User: The target is a CYTH domain-containing protein from ladybird beetles (Coccinellidae), possibly just one domain of it.

Target sequence: MRNVEIKALIRNPHEVNRKLNELGLGPPTLINQHDEFYNIPHGRLKLRSFEDNSGELIYYERSDSEGPKLSSFNKASLCAESREDMSKVLKRALGLYGEVKKSRHLYILGQTRIHIDFVEGLGNYLELEVVLEQDQSVEEGEKVANSVISQLNIDRNDFVATAYVDLLAKKSKFVE

Starting minibinder, 67 residues: QETEEEIRARLRELADEIDDFPADDPNRRNKYQFYAFELRSSADNGEVDSSRAYRLIRKYQRKLRQQ

Backbone model:
Amino acid sequence: MRNVEIKALIRNPHEVNRKLNELGLGPPTLINQHDEFYNIPHGRLKLRSFEDNSGELIYYERSDSEGPKLSSFNKASLCAESREDMSKVLKRALGLYGEVKKSRHLYILGQTRIHIDFVEGLGNYLELEVVLEQDQSVEEGEKVANSVISQLNIDRNDFVATAYVDLLAKKSKFVE
Amino acid sequence: QETEEEIRARLRELADEIDDFPADDPNRRNKYQFYAFELRSSADNGEVDSSRAYRLIRKYQRKLRQQ
Repeated sequence: MRNVEIKALIRNPHEVNRKLNELGLGPPTLINQHDEFYNIPHGRLKLRSFEDNSGELIYYERSDSEGPKLSSFNKASLCAESREDMSKVLKRALGLYGEVKKSRHLYILGQTRIHIDFVEGLGNYLELEVVLEQDQSVEEGEKVANSVISQLNIDRNDFVATAYVDLLAKKSKFVE
Repeated sequence: QETEEEIRARLRELADEIDDFPADDPNRRNKYQFYAFELRSSADNGEVDSSRAYRLIRKYQRKLRQQ
């Protein structure tokens, strides 16, 4: 599964809401997510829990580049009981690197998922995910992402390359 | 029985009230901004689902009273 993704800090939520309204999008879907990240030698491994206690086990590799970037990942869906047991297994086997709790509003614009996230301990962020079709090039996906960035008037200086869990870890380190 | 426009007005009024509520730390300020965003997005984007709108209104009115 392939997405072209971009993450940005939201400085003016009122302006973002106005732009979303101008696009004529339907009502957002609210998704609460609690991600547990584990210590692994390569890539990122997280267990995502939803409000109904179901979850997903997700492996992915991250890029440090800013701007729209290819993301590839593997995931396994878990019912609530399996998700809870998986958390216990992974915490014992690997140890917990960090956690991210967020409240997400999801809007759909064609093949693009527009996420407006409140990330506990960090702030408000926008995330775009252009879901690539099987035969769609990365370059085509980047053009879609850049078009949406322009329509939402997102300042490229607000782009964030760093994962939320790492930003939280940096804040915790300095507060100690 | 409220009309859609009356529900939209209540959502926007509550969002305005939240924007004016004091927030003494950055995490609370960011959280309140998101609450206001959620209410305005519900009022402005797409058809209003009255059940969802009433849940949001009750949720955030309770949070304001507890401050």

Where does the binder sit?

Expert: Mainly its second helix lies across a target helix bearing P13, H14, N17, L20 and N21, and strands bearing H105, Y107, I116 and F118. All structures and outcomes here are computed, not measured, with each change judged by how convincing the predicted interface is.

User: What does the binder mutant D19S/F37M/E47V do?

Expert: Predicted binding is far weaker. Originally, binder F37 nestles among target P13, N17, L20, H105, Y107 and I116, D19 hydrogen-bonds to target H14, and E47 has no lasting contact. The mutant cannot be placed reliably. Flexible methionine may fill the ring's space poorly, but the swaps cannot be separated. The start remains the working design.

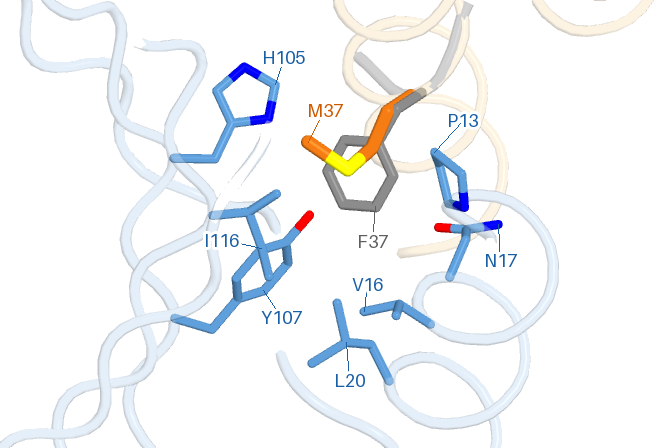
F37M overlaid on the earlier pose near target P13, L20 and H105, with the old side chain gray, the new one orange and target residues blue. In every panel, a dashed line is a polar contact in that particular model; the description keeps to bonds found in a majority of the models.

User: What about S41I/R52Y?

Expert: It underperforms badly in silico, with no dependable binding position. Binder S41 hydrogen-bonds to target Y107, which the bulkier isoleucine side chain cannot do, while R52 only grazes target P28. The serine is a plausible cause, though unproven.

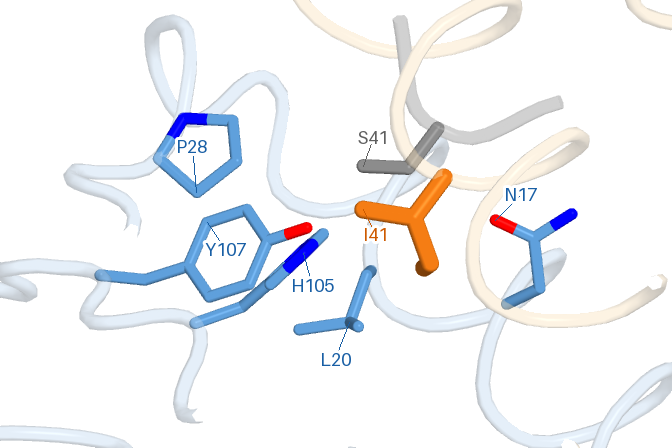
S41I beside target H105 and Y107.

User: And Q33M/E38L?

Expert: Predicted affinity is essentially unchanged, so neither swap is kept. Binder M33 rests against target P13, which glutamine only brushed, and L38 leans on target H105 as glutamate did. Binder R52 gains a hydrogen bond to the backbone of target P28, while F37 loses target Y107. Both positions seem to tolerate nonpolar side chains here.

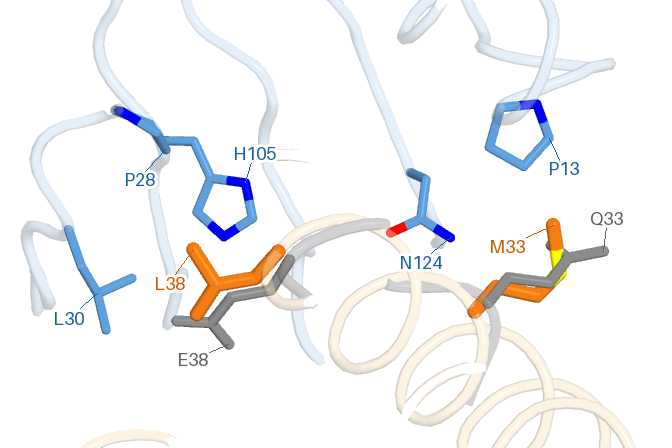
E38L and Q33M with target H105 and P13.

User: How does N27H/N45K fare?

Expert: Predicted affinity falls, and the docking becomes uncertain. Binder N27 hydrogen-bonds to the backbone of target G121, and N45 to target N17 and the backbone of N21. Asparagine's short amide both donates and accepts hydrogen bonds, a geometry the larger replacements may not match. The working design stands.

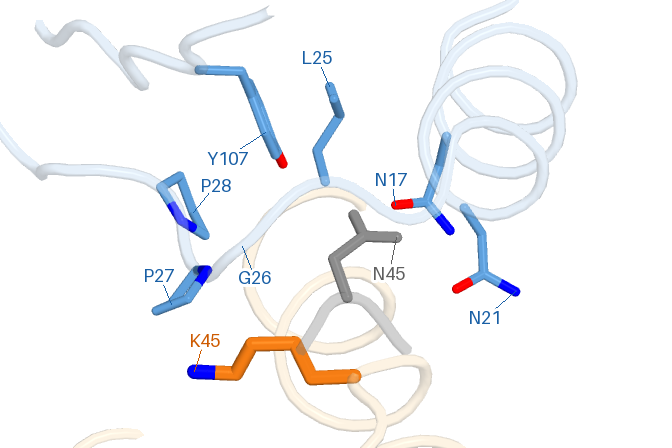
N45K near target N17, N21 and Y107.

User: What happens with K31F/R40K/E47Q?

Expert: Predicted affinity is much lower, and no trustworthy complex emerges. Binder K31 lies against target F118, while R40 touches and hydrogen-bonds to target H14; E47 has no regular partner. Lysine keeps arginine's charge but lacks its flat guanidinium group, and phenylalanine may be too bulky at 31. The blame cannot be assigned.

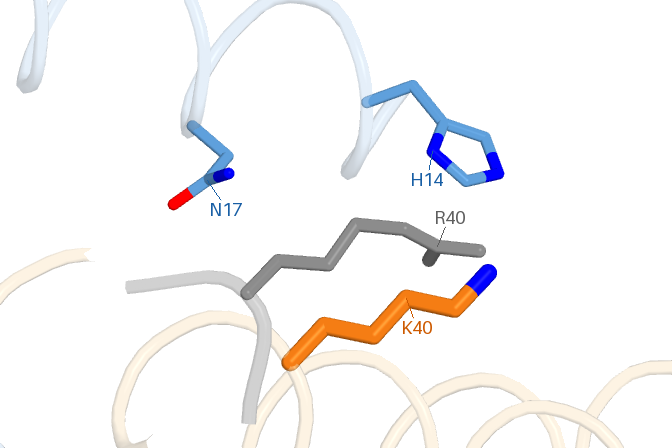
R40K beside target H14 and N17.

User: What does E47P/V48L give?

Expert: Predicted binding is stronger, and this becomes the working design. Neither binder loop residue had a consistent contact. Now P47 meets target P27, while L48 stays off the target. Binder R52 picks up target L30, although N27 loses its bond to target G121, F34 loses target D117, and F37 loses target Y107. Proline may stiffen the loop while adding a nonpolar contact, but leucine could also contribute.

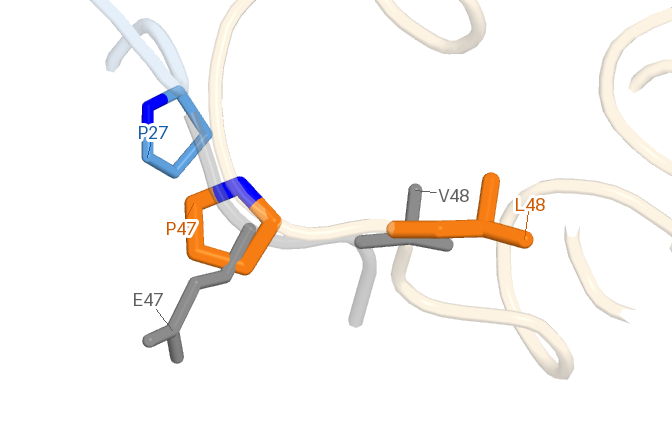
E47P and V48L near target P27.

User: On that background, what about N30S/N45F?

Expert: Predicted affinity drops sharply, so the pair is discarded. Binder S30 keeps target G123 and the backbone bond to target N124, and touches target F118, but loses asparagine's hydrogen bond to the target L122 backbone. F45 gives up the bond to target N17 and sits against target L20, N21 and Y107. Binder R52 also leaves target L30. The added packing apparently fails to compensate for the lost hydrogen bonds.

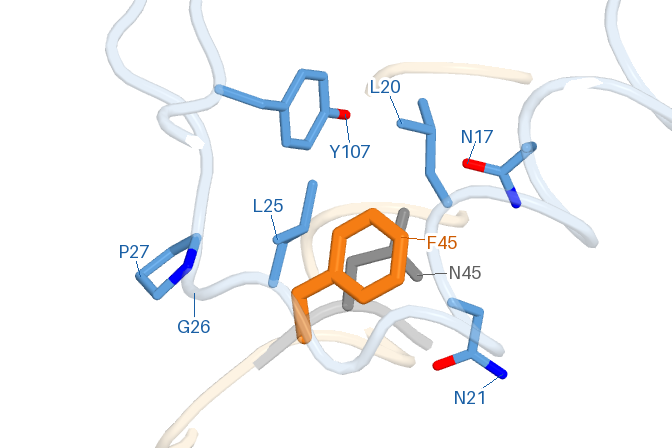
N45F among target N17, L20, N21 and Y107.

User: And F34W alone?

Expert: It outperforms the working design in silico and is carried forward. Binder F34 covers target S103, H105 and F118; tryptophan keeps these and also reaches target I116, though binder E38 slips off target H105. The larger ring probably covers this strand surface more fully, and as a lone swap it earns the credit.

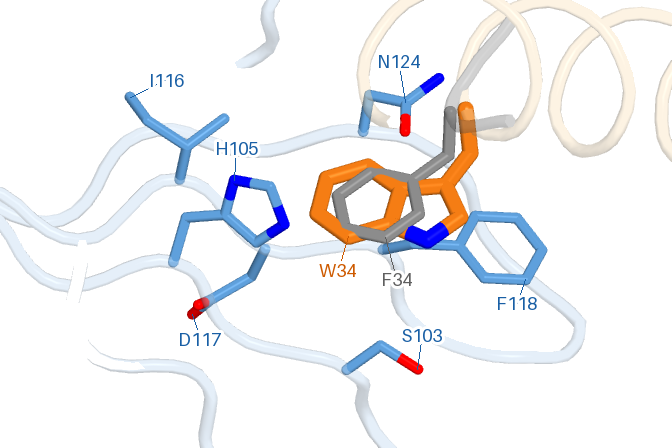
F34W against target S103, H105, I116 and F118.

User: What does E13D/R28A/K31R change?

Expert: Predicted binding holds about level, and the swaps are not adopted. Binder positions 13 and 28 make no persistent contact before or after, and R31 lies on target F118 just as lysine did. That fits an interface left much as it was.

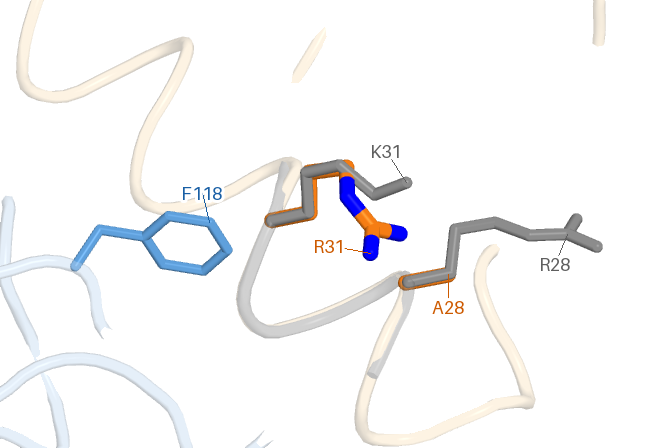
K31R and R28A, with target F118.

User: How about N27D/K31R/S42V?

Expert: Predicted affinity rises, and all three enter the working design. Binder N27, by now hydrogen-bonded to target K171, becomes an aspartate that forms a salt bridge with it. V42 reaches the hydrophobic target L30, where serine had no stable contact, and R31 stays on target F118. Binder W34 adds target R104, and E38 returns to target H105 with a hydrogen bond. Since K31R appeared in a neutral mutant, the charge pair and valine are likelier contributors, though neither is isolated.

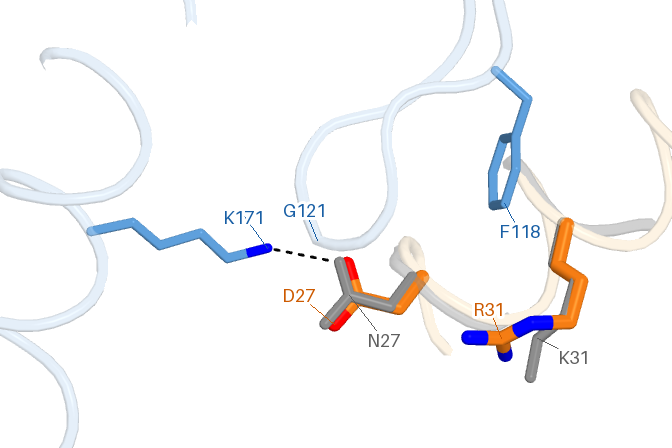
N27D and K31R with target K171 and F118.

User: What comes of Q33L/R40Y?

Expert: The pair is predicted to diminish binding and is left out. Binder L33 still touches target P13, and Y40 still touches target H14. The losses lie elsewhere: binder W34 leaves target R104, F37 leaves target L20, and E38 loses its hydrogen bond to target H105. The helix may sit differently, but the swapped residues' own contacts do not explain the decline.

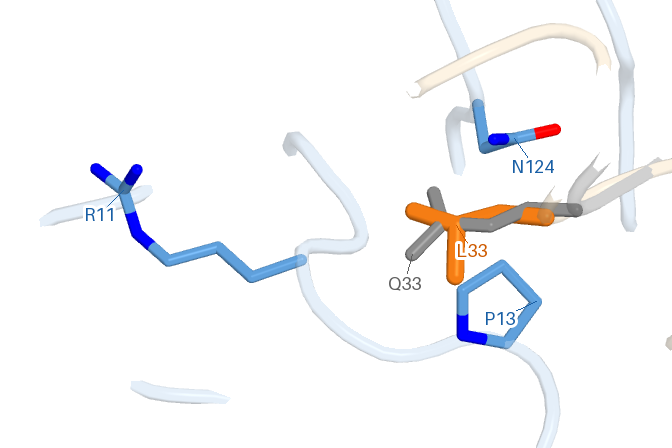
Q33L near target R11, P13 and N124.

User: And E38K by itself?

Expert: Predicted affinity is lower, so glutamate stays. Binder K38 still touches target H105, but the hydrogen bond is gone. Binder S41 also loses its bond to that histidine, and W34 loses target R104 and D117. Leucine was tolerated in an earlier mutant, before glutamate made this bond, so an acid may not be essential. Positive charge may simply suit the histidine poorly.

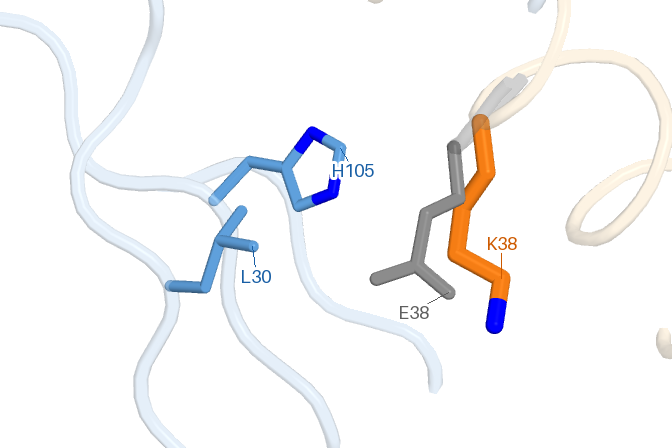
E38K beside target H105 and L30.

User: What does F37P do?

Expert: Predicted binding is drastically weaker, and the model cannot settle on a placement. Binder F37 spans target P13, N17, L20, H105 and I116. Proline removes that ring and lacks the backbone NH a helix needs, so it probably damages both packing and shape.

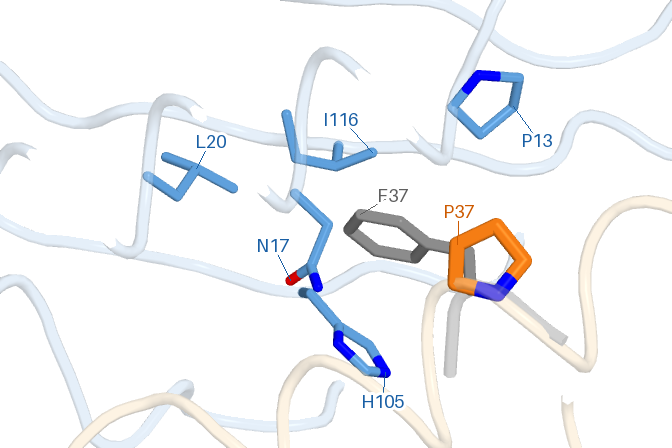
F37P overlaid on the earlier pose among target P13, N17, L20, H105 and I116.

User: What about F37I/E38Q/D44N?

Expert: This mutant underperforms by a wide margin in silico, with no credible docked arrangement. Isoleucine is hydrophobic but lacks the reach and flat face of binder F37. The amides remove the charges of binder E38, bonded to target H105, and D44, bonded to target N17. The result fits a need for phenylalanine, though the other swaps may share the blame.

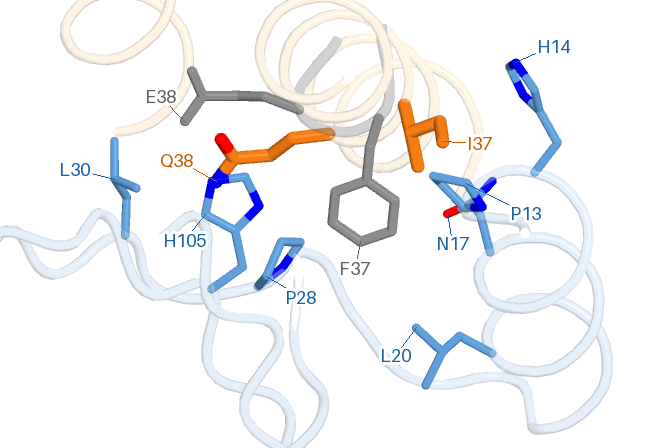
F37I and E38Q near target P13, L20 and H105.

User: And A36Y?

Expert: Predicted affinity falls steeply, and alanine stays. Binder A36 has no enduring contact, whereas tyrosine presses on target P13 and H14. Binder Q33 gains a hydrogen bond to target N124, but F37 leaves target N17, L20 and H105 for I10 and V16. The added bulk seems to push that ring out of its seat.

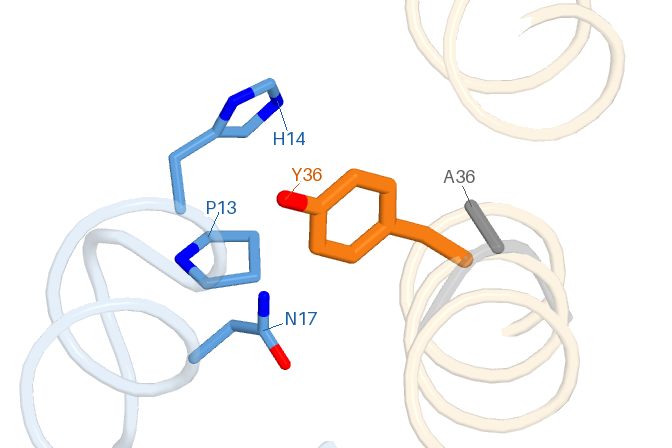
A36Y against target P13, H14 and N17.

User: Which design comes out best overall?

Expert: The one carrying N27D/K31R/F34W/S42V/E47P/V48L. Its predicted binding is far stronger than the start's, and its interface is modelled with confidence.

Final sequence: QETEEEIRARLRELADEIDDFPADDPDRRNRYQWYAFELRSVADNGPLDSSRAYRLIRKYQRKLRQQ

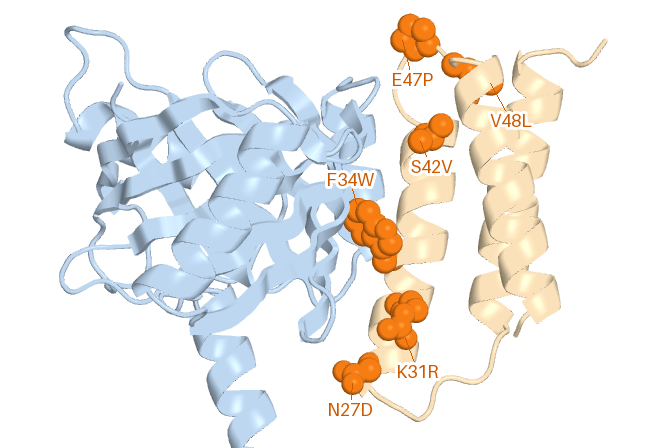
The whole final complex, with the target pale blue, the binder pale orange and side chains that differ from the start as orange spheres.

User: So what does this target want from a binder?

Expert: The predictions favor an aromatic center on the binder's second helix: tryptophan at 34 over target H105, I116 and F118, and phenylalanine at 37 between the target's helix and strands.

Around it, they favor well-matched polar groups: binder N30 for the target L122 backbone, E38 and S41 for target H105 and Y107, and D44 and N45 for target N17 and N21. At the edges, they favor binder D27 opposite target K171, V42 against target L30 and P47 against target P27, with R40 kept beside target H14 and lysine or arginine at 31. These preferences rest largely on combined swaps and are less certain.

The predictions argue against bulk at binder position 36, lysine at 38, replacing F37, and trading the hydrogen bonds at 30, 41 and 45 for extra packing.